# Antibody substitutions against long-chain acyl-CoA synthetase

The target is a long-chain acyl-CoA synthetase from Eumetazoa, possibly a single domain of it.

Target sequence: MVHQVYVHGDSKKSCLIAVVVPELHPVEQWADKNGVQGDMESFCTNEKVKKTILDQMIAEGKKEQLKSFEQVKAITLIPEIFTVENGLLTPTLKFKRPALKIRFKQTFEDLYSTVPE

Starting antibody Fv, numbered sequentially along each chain: VH: EVQLQESGPSLVKPSQTLSLTCSVTGDSVTSGYWSWIRKFPGNKLEYMGYISKKGKTYYHPSLKSRISITRDTSKNQYYLQLNSVTTEDTATYYCASRNLRVWGAGTTVTVSS VL: DIVLTQSPATLSVTPGDSVSLSCRASQSLTIFLHWYQQKSHESPRLLIKYASVLESGIPSRFSGSGSGTDFTLSINSVETEDFGMYFCQQSYNNLLTFGGGTKLEIK

Predicted starting complex, target first:
Amino acid sequence: MVHQVYVHGDSKKSCLIAVVVPELHPVEQWADKNGVQGDMESFCTNEKVKKTILDQMIAEGKKEQLKSFEQVKAITLIPEIFTVENGLLTPTLKFKRPALKIRFKQTFEDLYSTVPE
Amino acid sequence: EVQLQESGPSLVKPSQTLSLTCSVTGDSVTSGYWSWIRKFPGNKLEYMGYISKKGKTYYHPSLKSRISITRDTSKNQYYLQLNSVTTEDTATYYCASRNLRVWGAGTTVTVSS
Amino acid sequence: DIVLTQSPATLSVTPGDSVSLSCRASQSLTIFLHWYQQKSHESPRLLIKYASVLESGIPSRFSGSGSGTDFTLSINSVETEDFGMYFCQQSYNNLLTFGGGTKLEIK
């Protein structure tokens, strides 16, 4: 259900957080089975979609035997992909971390406020 | 390229039903979410509601008793009906994609005797 | 309803001035706040999406900032074509709402 993910960490925090771009078709299939109506925009603000994606990410992390401080504990969903054109990827399709930190600064602060220390 | 065009009467009498058509080109009316928005004199914008890919509707709570949004897949059009209009319904009406990235040109409707 | 409060209601400026327009939300939107321009006799035009992302084809003198409840649209060196109405719009829930608008006019 995930198309792109940017994982963010703060050396002063005990966990990771992420900005996630969902993959439309898997989310639509899940939404149909679960009676959720929407488009990508509304899916990104739907708490059931967010919980489902986060639970899948946590389960995958446990499958890989990640420690608690290596696990993603909170996410936000965004409907727009990261690209070279929007300044979030380099021409070699790598994350521009400084640009992402600026773009999502408040989002990261908000996400960490929802996670127990 | 998706294009939207409103059509319908420019004058409606109080207590009548306002009926508008949006013609969709460049996409199927069943492939997207389609909405109606209106702009009152004085530049206040109001989101009226949408029709989903599957034909389900969502309406502004204040309009729920009077509004209907429908579609005709064979004509690739969707429609606004607003019942029991008053002079307070005088506005410019726009069709738009639900994410408001694509807008029609707008049509001004005056409700007057 | 999520209420969006725009200020000021009117800005009178000379071309070349830089301006900032404010939008305040009645609850956190996270980043789900967008900015539109509407000139006379035109439909609204998207400028900024998701608080800070410049829409393709929009001049770089436009920028957006903020998240949560406080958002700002900035225009660096206003041009004559920029005069008109500016609206913020939230997409945090299904009932999309708009701010009351800021009119940018020539001094």
């Amino acid at each position: 259900m995930v198309h792109q993910v940017y994982v963010h960490g703060d050396s002063k925090k005990s966990c990771l957080i992420a900005v996630v771009v969902p993959e439309l078709h898997p989310v639509e299939q899940w939404a149909d089975k679960n009676g959720v109506q929407g488009d990508m925009e509304s899916f990104c603000t739907n708490e059931k979609v967010k919980k489902t994606i986060l639970d899948q990410m946590i389960a995958e992390g446990k499958k890989e035997q990640l420690k608690s401080f290596e696990q993603v504990k909170a996410i936000t969903l965004i409907p727009e992909i990261f690209t070279v054109e929007n300044g979030l990827l380099t021409p070699t399709l790598k994350f521009k971390r400084p640009a992402l930190k600026i773009r999502f600064k408040q989002t990261f602060e908000d996400l960490y406020s929802t996670v127990p220390e | 390229e998706v294009q939207l065009q409103e059509s319908g009467p420019s004058l409606v009498k109080p207590s009548q039903t306002l009926s508008l058509t949006c013609s969709v080109t460049g996409d199927s009316v069943t492939s997207g979410y389609w909405s109606w928005i209106r702009k009152f004199p004085g530049n206040k914008l109001e989101y009226m509601g949408y029709i989903s890919k599957k034909g389900k509707t969502y309406y502004h709570p204040s309009l729920k008793s009077r509004i209907s949004i429908t579609r005709d897949t064979s004509k690739n059009q969707y429609y606004l009906q607003l019942n029991s209009v008053t002079t307070e319904d005088t506005a410019t009406y726009y069709c738009a994609s639900r994410n408001l990235r694509v807008w029609g040109a707008g049509t001004t409707v005056t409700v007057s005797s | 309803d999520i209420v969006l409060t725009q200020s000021p209601a009117t800005l009178s400026v000379t071309p070349g001035d830089s301006v900032s327009l404010s939008c305040r939300a009645s609850q956190s939107l996270t980043i789900f706040l967008h900015w539109y321009q509407q000139k006379s006799h035109e439909s609204p035009r998207l400028l900024i999406k998701y608080a800070s992302v410049l829409e393709s084809g929009i001049p770089s003198r436009f920028s957006g900032s903020g998240s949560g409840t406080d958002f700002t649209l900035s225009i660096n060196s206003v041009e004559t074509e920029d005069f008109g109405m500016y609206f913020c719009q939230q997409s945090y829930n299904n009932l999309l709402t708009f701010g009351g608008g800021t009119k940018l006019e020539i001094k």

All structures and binding changes described here are computed predictions, and none has been checked by measurement.

## VH tyrosine 33 to aspartate

VH Tyr33, in CDR-H1, rests against Asp39 in a target loop. What happens when it becomes aspartate?

Prediction: Computed binding goes down, and the model cannot place the antibody reliably. Trading an aromatic ring for a negative charge beside target Asp39 probably replaces packing with repulsion.

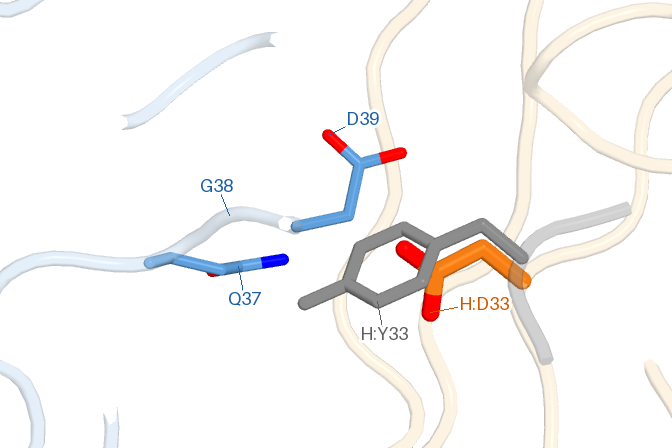
VH tyrosine 33 to aspartate near target Gln37, Gly38 and Asp39, with the old side chain gray, the new one orange and target residues blue. The close-ups each come from a single predicted structure, whose polar contacts are dashed; some don't hold up in repeat predictions, and the text doesn't count them.

## VL isoleucine 31 to phenylalanine

VL Ile31, in CDR-L1, only grazes target Ile78 and Thr107. How does phenylalanine compare?

Prediction: The variant comes out far ahead and becomes the best design so far. Phe31 lies against Thr76 and Ile78 on a target strand. The larger ring probably covers nonpolar surface that isoleucine can hardly reach.

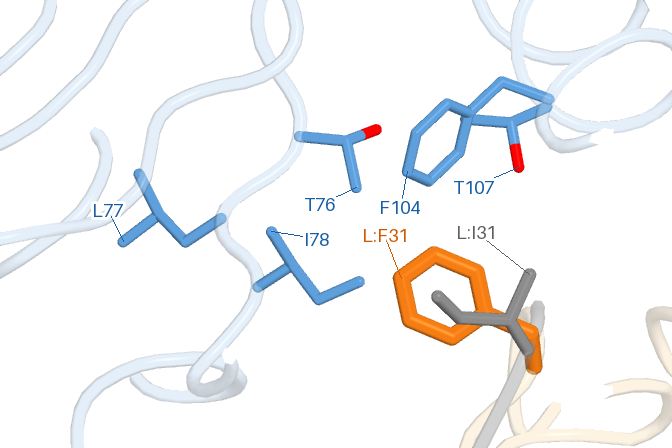
VL isoleucine 31 to phenylalanine, with target Thr76, Leu77, Ile78, Phe104 and Thr107.

## VL tyrosine 92 to aspartate

VL Tyr92, in CDR-L3, leans on target Thr45 and makes a backbone hydrogen bond to it. What does aspartate do here?

Prediction: The substitution is predicted to be severely damaging, leaving no dependable binding geometry. Aspartate could in principle keep a backbone bond, so lost ring packing or the added charge is the likelier cause.

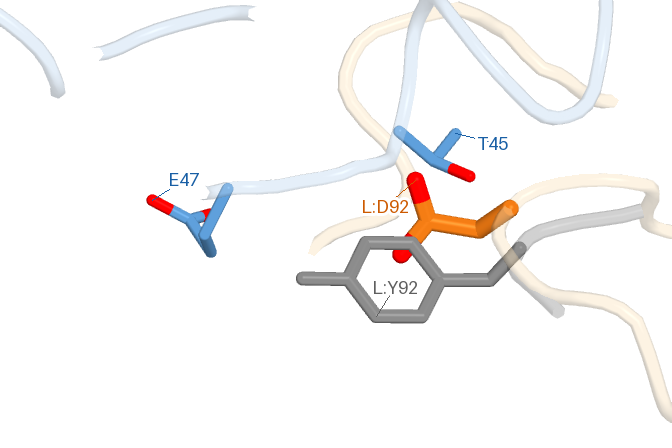
VL tyrosine 92 to aspartate, with target Thr45 and Glu47.

## VH arginine 101 to tyrosine and VL tyrosine 92 to lysine

VH Arg101, in CDR-H3, forms a salt bridge with target Glu80, while VL Tyr92 contacts target Thr45. How do tyrosine and lysine fare in their respective places?

Prediction: The calculation strongly disfavors the pair and finds no convincing complex. Tyrosine cannot form the salt bridge, and lysine lacks the ring. Either loss could be responsible, though both variants that put a charge at VL 92 fare badly.

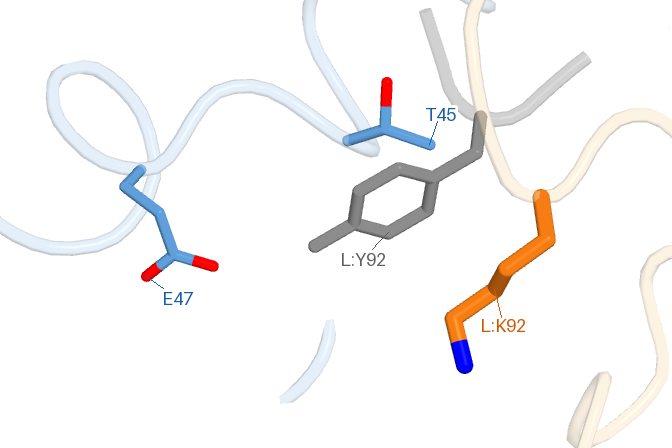
VL tyrosine 92 to lysine, with target Thr45 and Glu47.

## VH tyrosine 33 to leucine and VL phenylalanine 32 to arginine

In the best design so far, VH Tyr33 covers target Gly38 and Asp39 and hydrogen-bonds to the Gly38 backbone. VL Phe32, in CDR-L1, nestles among target Glu41, Cys44, Thr45 and Pro79. What follows from leucine at VH 33 and arginine at VL 32?

Prediction: Computed binding drops sharply, and the antibody's placement becomes uncertain. Arginine may be a poor match for the largely uncharged patch around target Cys44 and Pro79, but two rings disappear together and their effects cannot be separated.

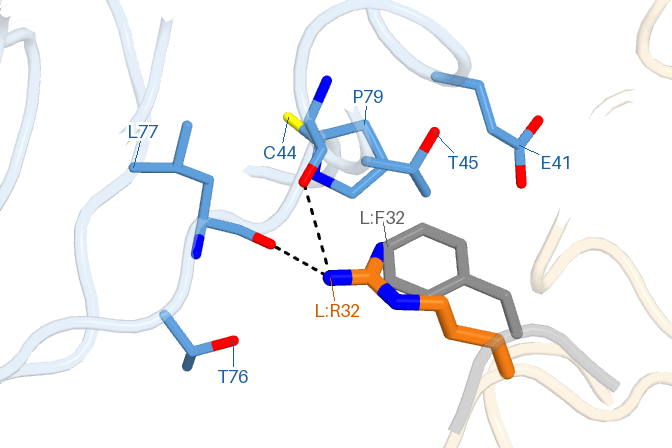
VL phenylalanine 32 to arginine, with target Glu41, Cys44, Thr45, Thr76, Leu77 and Pro79.

## VH tyrosine 33 to phenylalanine and VL serine 52 to asparagine

VH Tyr33 offers both packing and a hydrogen bond to the target's Gly38–Asp39 loop. VL Ser52, in CDR-L2, has no lasting target contact. What is the effect of phenylalanine and asparagine at these positions?

Prediction: This variant outperforms in silico, and both substitutions are carried forward. Phe33 keeps the packing without the hydrogen bond, and Asn52 brushes target Arg103. VH Lys56 also gains contact with target Gln37, and VH Arg98 with target Asp39. The hydroxyl appears dispensable, although neither substitution can be credited alone.

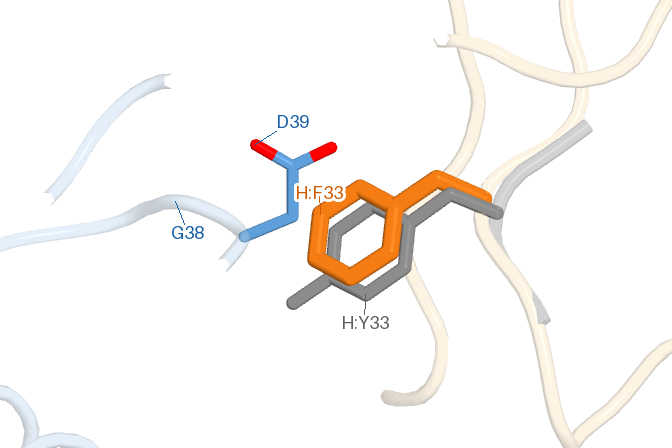
VH tyrosine 33 to phenylalanine, with target Gly38 and Asp39.

## VL asparagine 52 to serine and VL serine 91 to alanine

VL Asn52 lightly contacts target Arg103. VL Ser91, in CDR-L3, sits against target Glu41 and hydrogen-bonds to it. What happens with serine restored at 52 and alanine at 91?

Prediction: The variant comes out behind. Ser52 still skims Arg103, and Ala91 meets Glu41 without a hydrogen bond, while VL His34 gains one to that glutamate. Histidine may not fully compensate for the missing hydroxyl, but the reversal at 52 could also contribute.

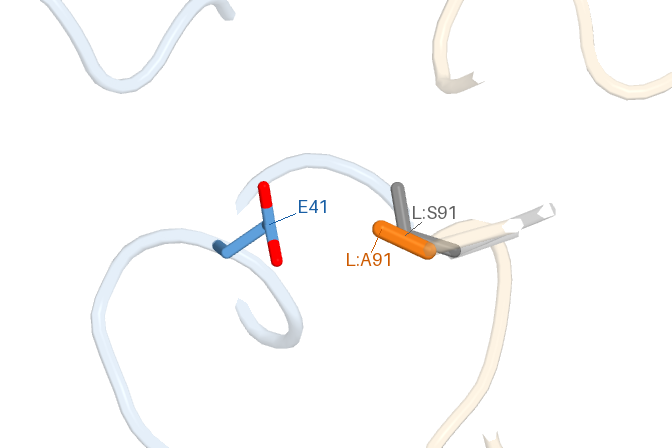
VL serine 91 to alanine, with target Glu41.

## VH lysine 53 to arginine and VL phenylalanine 32 to leucine

VH Lys53, in CDR-H2, forms a salt bridge with Glu28 on a target helix. VL Phe32 lies against target Glu41, Cys44 and Thr45. How does the design respond to arginine at VH 53 and leucine at VL 32?

Prediction: It underperforms badly in silico, with no trustworthy bound arrangement. Arginine preserves the charge, so suspicion falls on leucine, which lacks phenylalanine's broad, flat face. That fits the earlier Arg32 variant, though neither changes VL 32 alone.

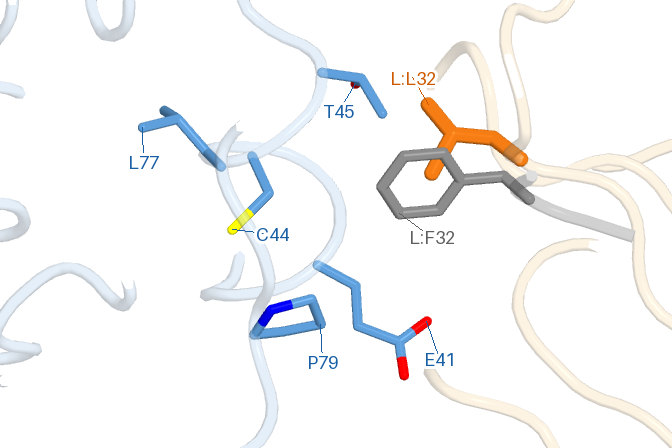
VL phenylalanine 32 to leucine, with target Glu41, Cys44, Thr45, Leu77 and Pro79.

## VH tyrosine 50 to phenylalanine

VH Tyr50, in CDR-H2, makes only glancing contact with target Gln37. What does removing its hydroxyl do?

Prediction: The substitution is predicted to be tolerated, with about the same binding, and is not kept. Phe50 has no persistent target contact. VH Lys56 loses touch with target Gln37 and VL Ser67 with target Gln106, suggesting that these contacts contribute little.

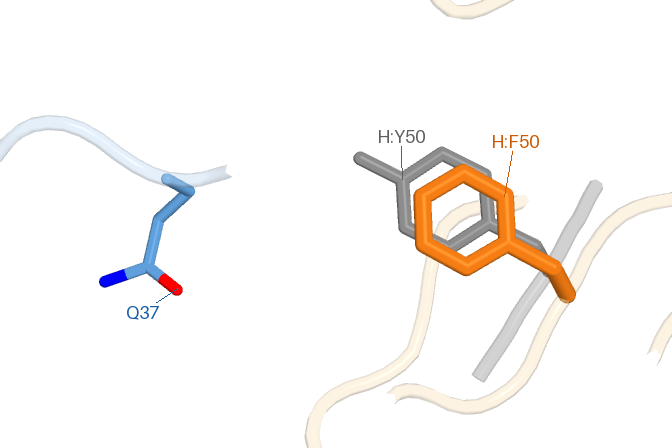
VH tyrosine 50 to phenylalanine, with target Gln37.

## VL asparagine 52 to aspartate and VL valine 53 to asparagine

In CDR-L2, VL Asn52 grazes Arg103 on a target helix, and VL Val53 presses against it. What results from aspartate at 52 and asparagine at 53?

Prediction: Computed binding falls steeply, and no reliable complex emerges. Aspartate might seem a natural partner for Arg103, but this loop also lies near target Glu80, which could repel it. Asparagine meanwhile removes valine's nonpolar surface. Either change could explain the result.

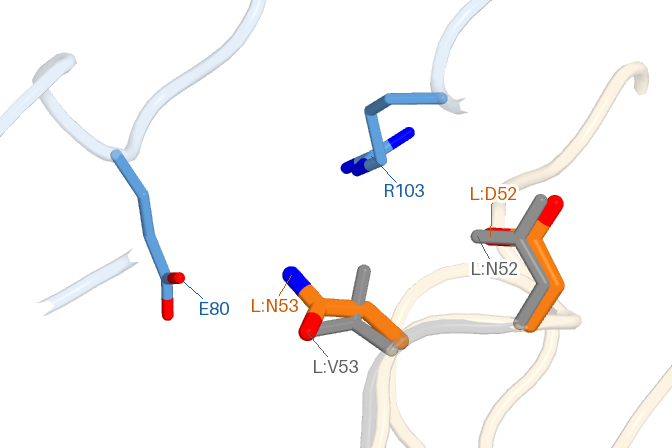
VL asparagine 52 to aspartate and valine 53 to asparagine, laid onto the earlier design's pose, with target Glu80 and Arg103.

## VH arginine 98 to tyrosine

VH Arg98, in CDR-H3, lies along target Asp39 and forms a salt bridge with it. How does tyrosine perform instead?

Prediction: The calculation heavily disfavors it and cannot settle on a binding position. With only one substitution, the loss traces to this residue. A neutral, rigid ring probably cannot replace the flexible, positively charged partner of Asp39.

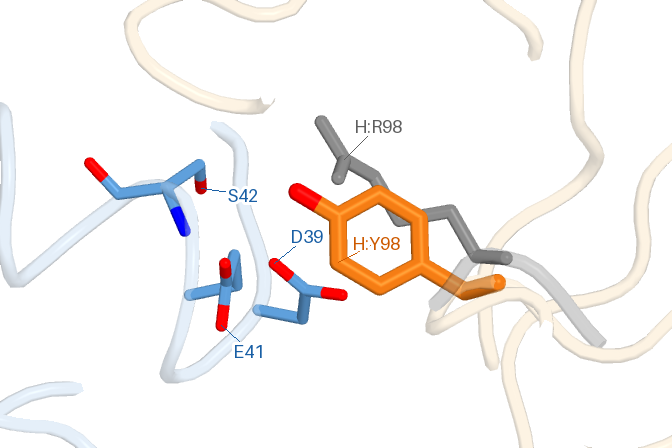
VH arginine 98 to tyrosine, laid onto the earlier design's pose, with target Asp39, Glu41 and Ser42.

## VH phenylalanine 33 to leucine and VL asparagine 52 to lysine

VH Phe33 covers target Gly38 and Asp39, and VL Asn52 just reaches target Arg103. What changes with leucine at VH 33 and lysine at VL 52?

Prediction: Computed binding goes down. Leu33 contacts the same two residues. Lys52 hydrogen-bonds to the Arg103 backbone but brings two positive charges together, and VL Ser67 loses contact with target Gln106. Repulsion or leucine's smaller surface may be responsible. Because the complex holds with Leu33 here, Arg32 looks the likelier problem in the earlier Leu33 variant.

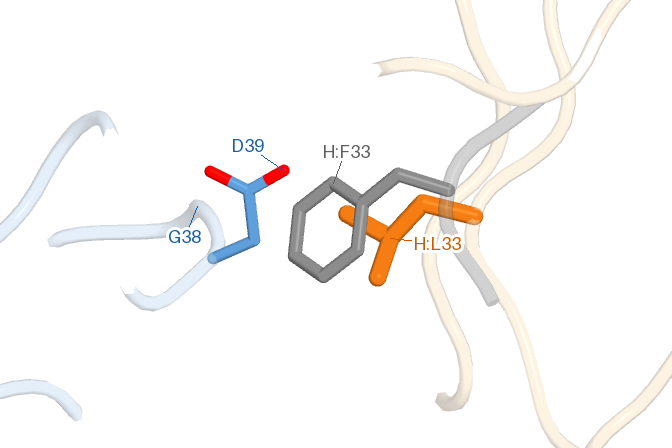
VH phenylalanine 33 to leucine, with target Gly38 and Asp39.

## VH phenylalanine 33 to tryptophan

VH Phe33 rests on target Gly38 and Asp39. What difference does tryptophan's larger ring system make?

Prediction: The variant comes out about level, so phenylalanine stays. Trp33 meets the same two residues, suggesting that this loop accommodates extra bulk but offers little more surface to cover.

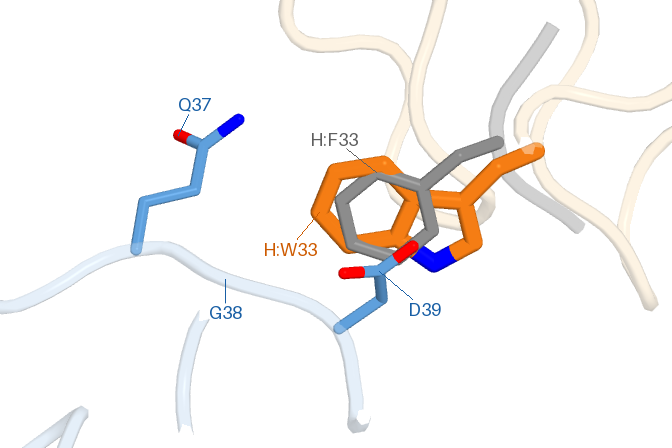
VH phenylalanine 33 to tryptophan, with target Gln37, Gly38 and Asp39.

## VL tyrosine 50 to serine and VL asparagine 52 to aspartate

VL Tyr50, in CDR-L2, spans target Glu41, Pro79 and Glu80 and hydrogen-bonds to Glu41. VL Asn52 skims target Arg103. How do serine at 50 and aspartate at 52 fare?

Prediction: The combination is predicted to be highly damaging, and the bound orientation is left in doubt. Serine is probably too short to replace tyrosine's contacts. However, Asp52 appears in both this and an earlier poor variant, so it may share the blame.

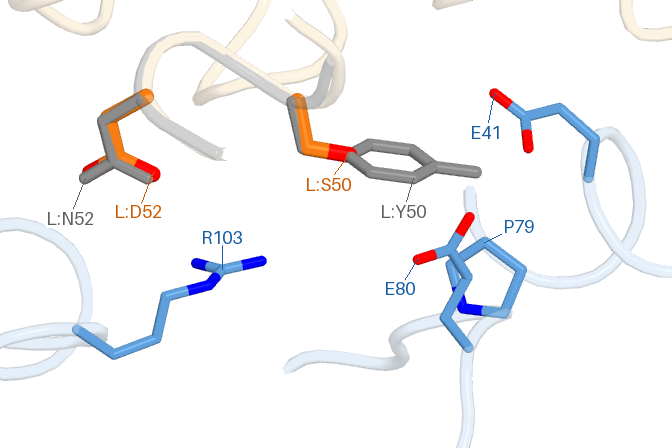
VL tyrosine 50 to serine and asparagine 52 to aspartate, laid onto the earlier design's pose, with target Glu41, Pro79, Glu80 and Arg103.

## VL leucine 96 to tyrosine

VL Leu96, in CDR-L3, has no consistent contact with the target. What does tyrosine do in its place?

Prediction: The substitution is predicted to be advantageous and is kept. Tyr96 lightly touches target Asp39 and Glu41, while VH Arg98 loses its packing against Asp39 but retains the salt bridge. Tyrosine's longer reach may help, though such faint contacts do not fully explain the gain.

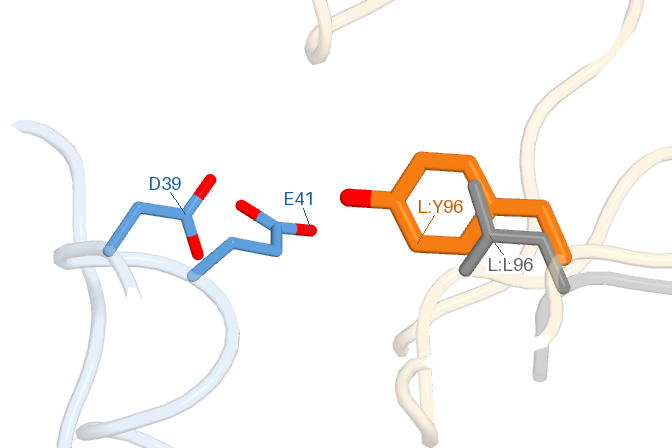
VL leucine 96 to tyrosine, with target Asp39 and Glu41.

## What this target wants from a binder

The best design overall carries VH tyrosine 33 to phenylalanine, VL isoleucine 31 to phenylalanine, VL serine 52 to asparagine and VL leucine 96 to tyrosine. It comes out far ahead of the start in the prediction, with a confidently modelled interface.

Final sequence: VH: EVQLQESGPSLVKPSQTLSLTCSVTGDSVTSGFWSWIRKFPGNKLEYMGYISKKGKTYYHPSLKSRISITRDTSKNQYYLQLNSVTTEDTATYYCASRNLRVWGAGTTVTVSS VL: DIVLTQSPATLSVTPGDSVSLSCRASQSLTFFLHWYQQKSHESPRLLIKYANVLESGIPSRFSGSGSGTDFTLSINSVETEDFGMYFCQQSYNNLYTFGGGTKLEIK

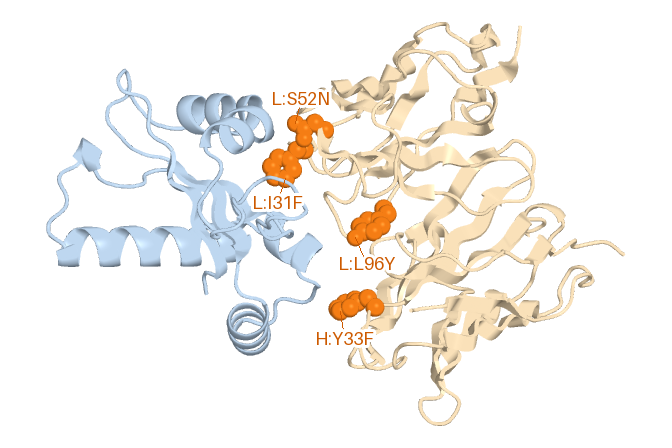
The final complex, with the target pale blue, the binder pale orange and side chains that differ from the start as orange spheres.

The predictions favor positive charges facing the target's acidic residues. VH Arg98 pairs with target Asp39, VH Arg101 and framework VL Lys49 with Glu80, VH Lys53 with Glu28, and VH Lys54 with Asp32. Of these, only Arg98 is tested alone.

They also favor aromatic rings: VL Phe31 on target Ile78, VL Phe32 around Cys44 and Pro79, VL Tyr50 across Glu41, Pro79 and Glu80, and VL Tyr92 on Thr45. Tyrosine is preferred to leucine at VL 96, and either phenylalanine or tryptophan suits VH 33.

More tentatively, they favor the VL Ser91 hydroxyl at target Glu41, with nonpolar VL Val53 and neutral VL Asn52 beside target Arg103. In the final model, Asn52 hydrogen-bonds to that arginine's backbone.

The calculations argue against aspartate at VH 33 or VL 92 and tyrosine at VH 98. Paired substitutions also caution against either charge at VL 52 and against losing the rings at VL 32 and VL 50.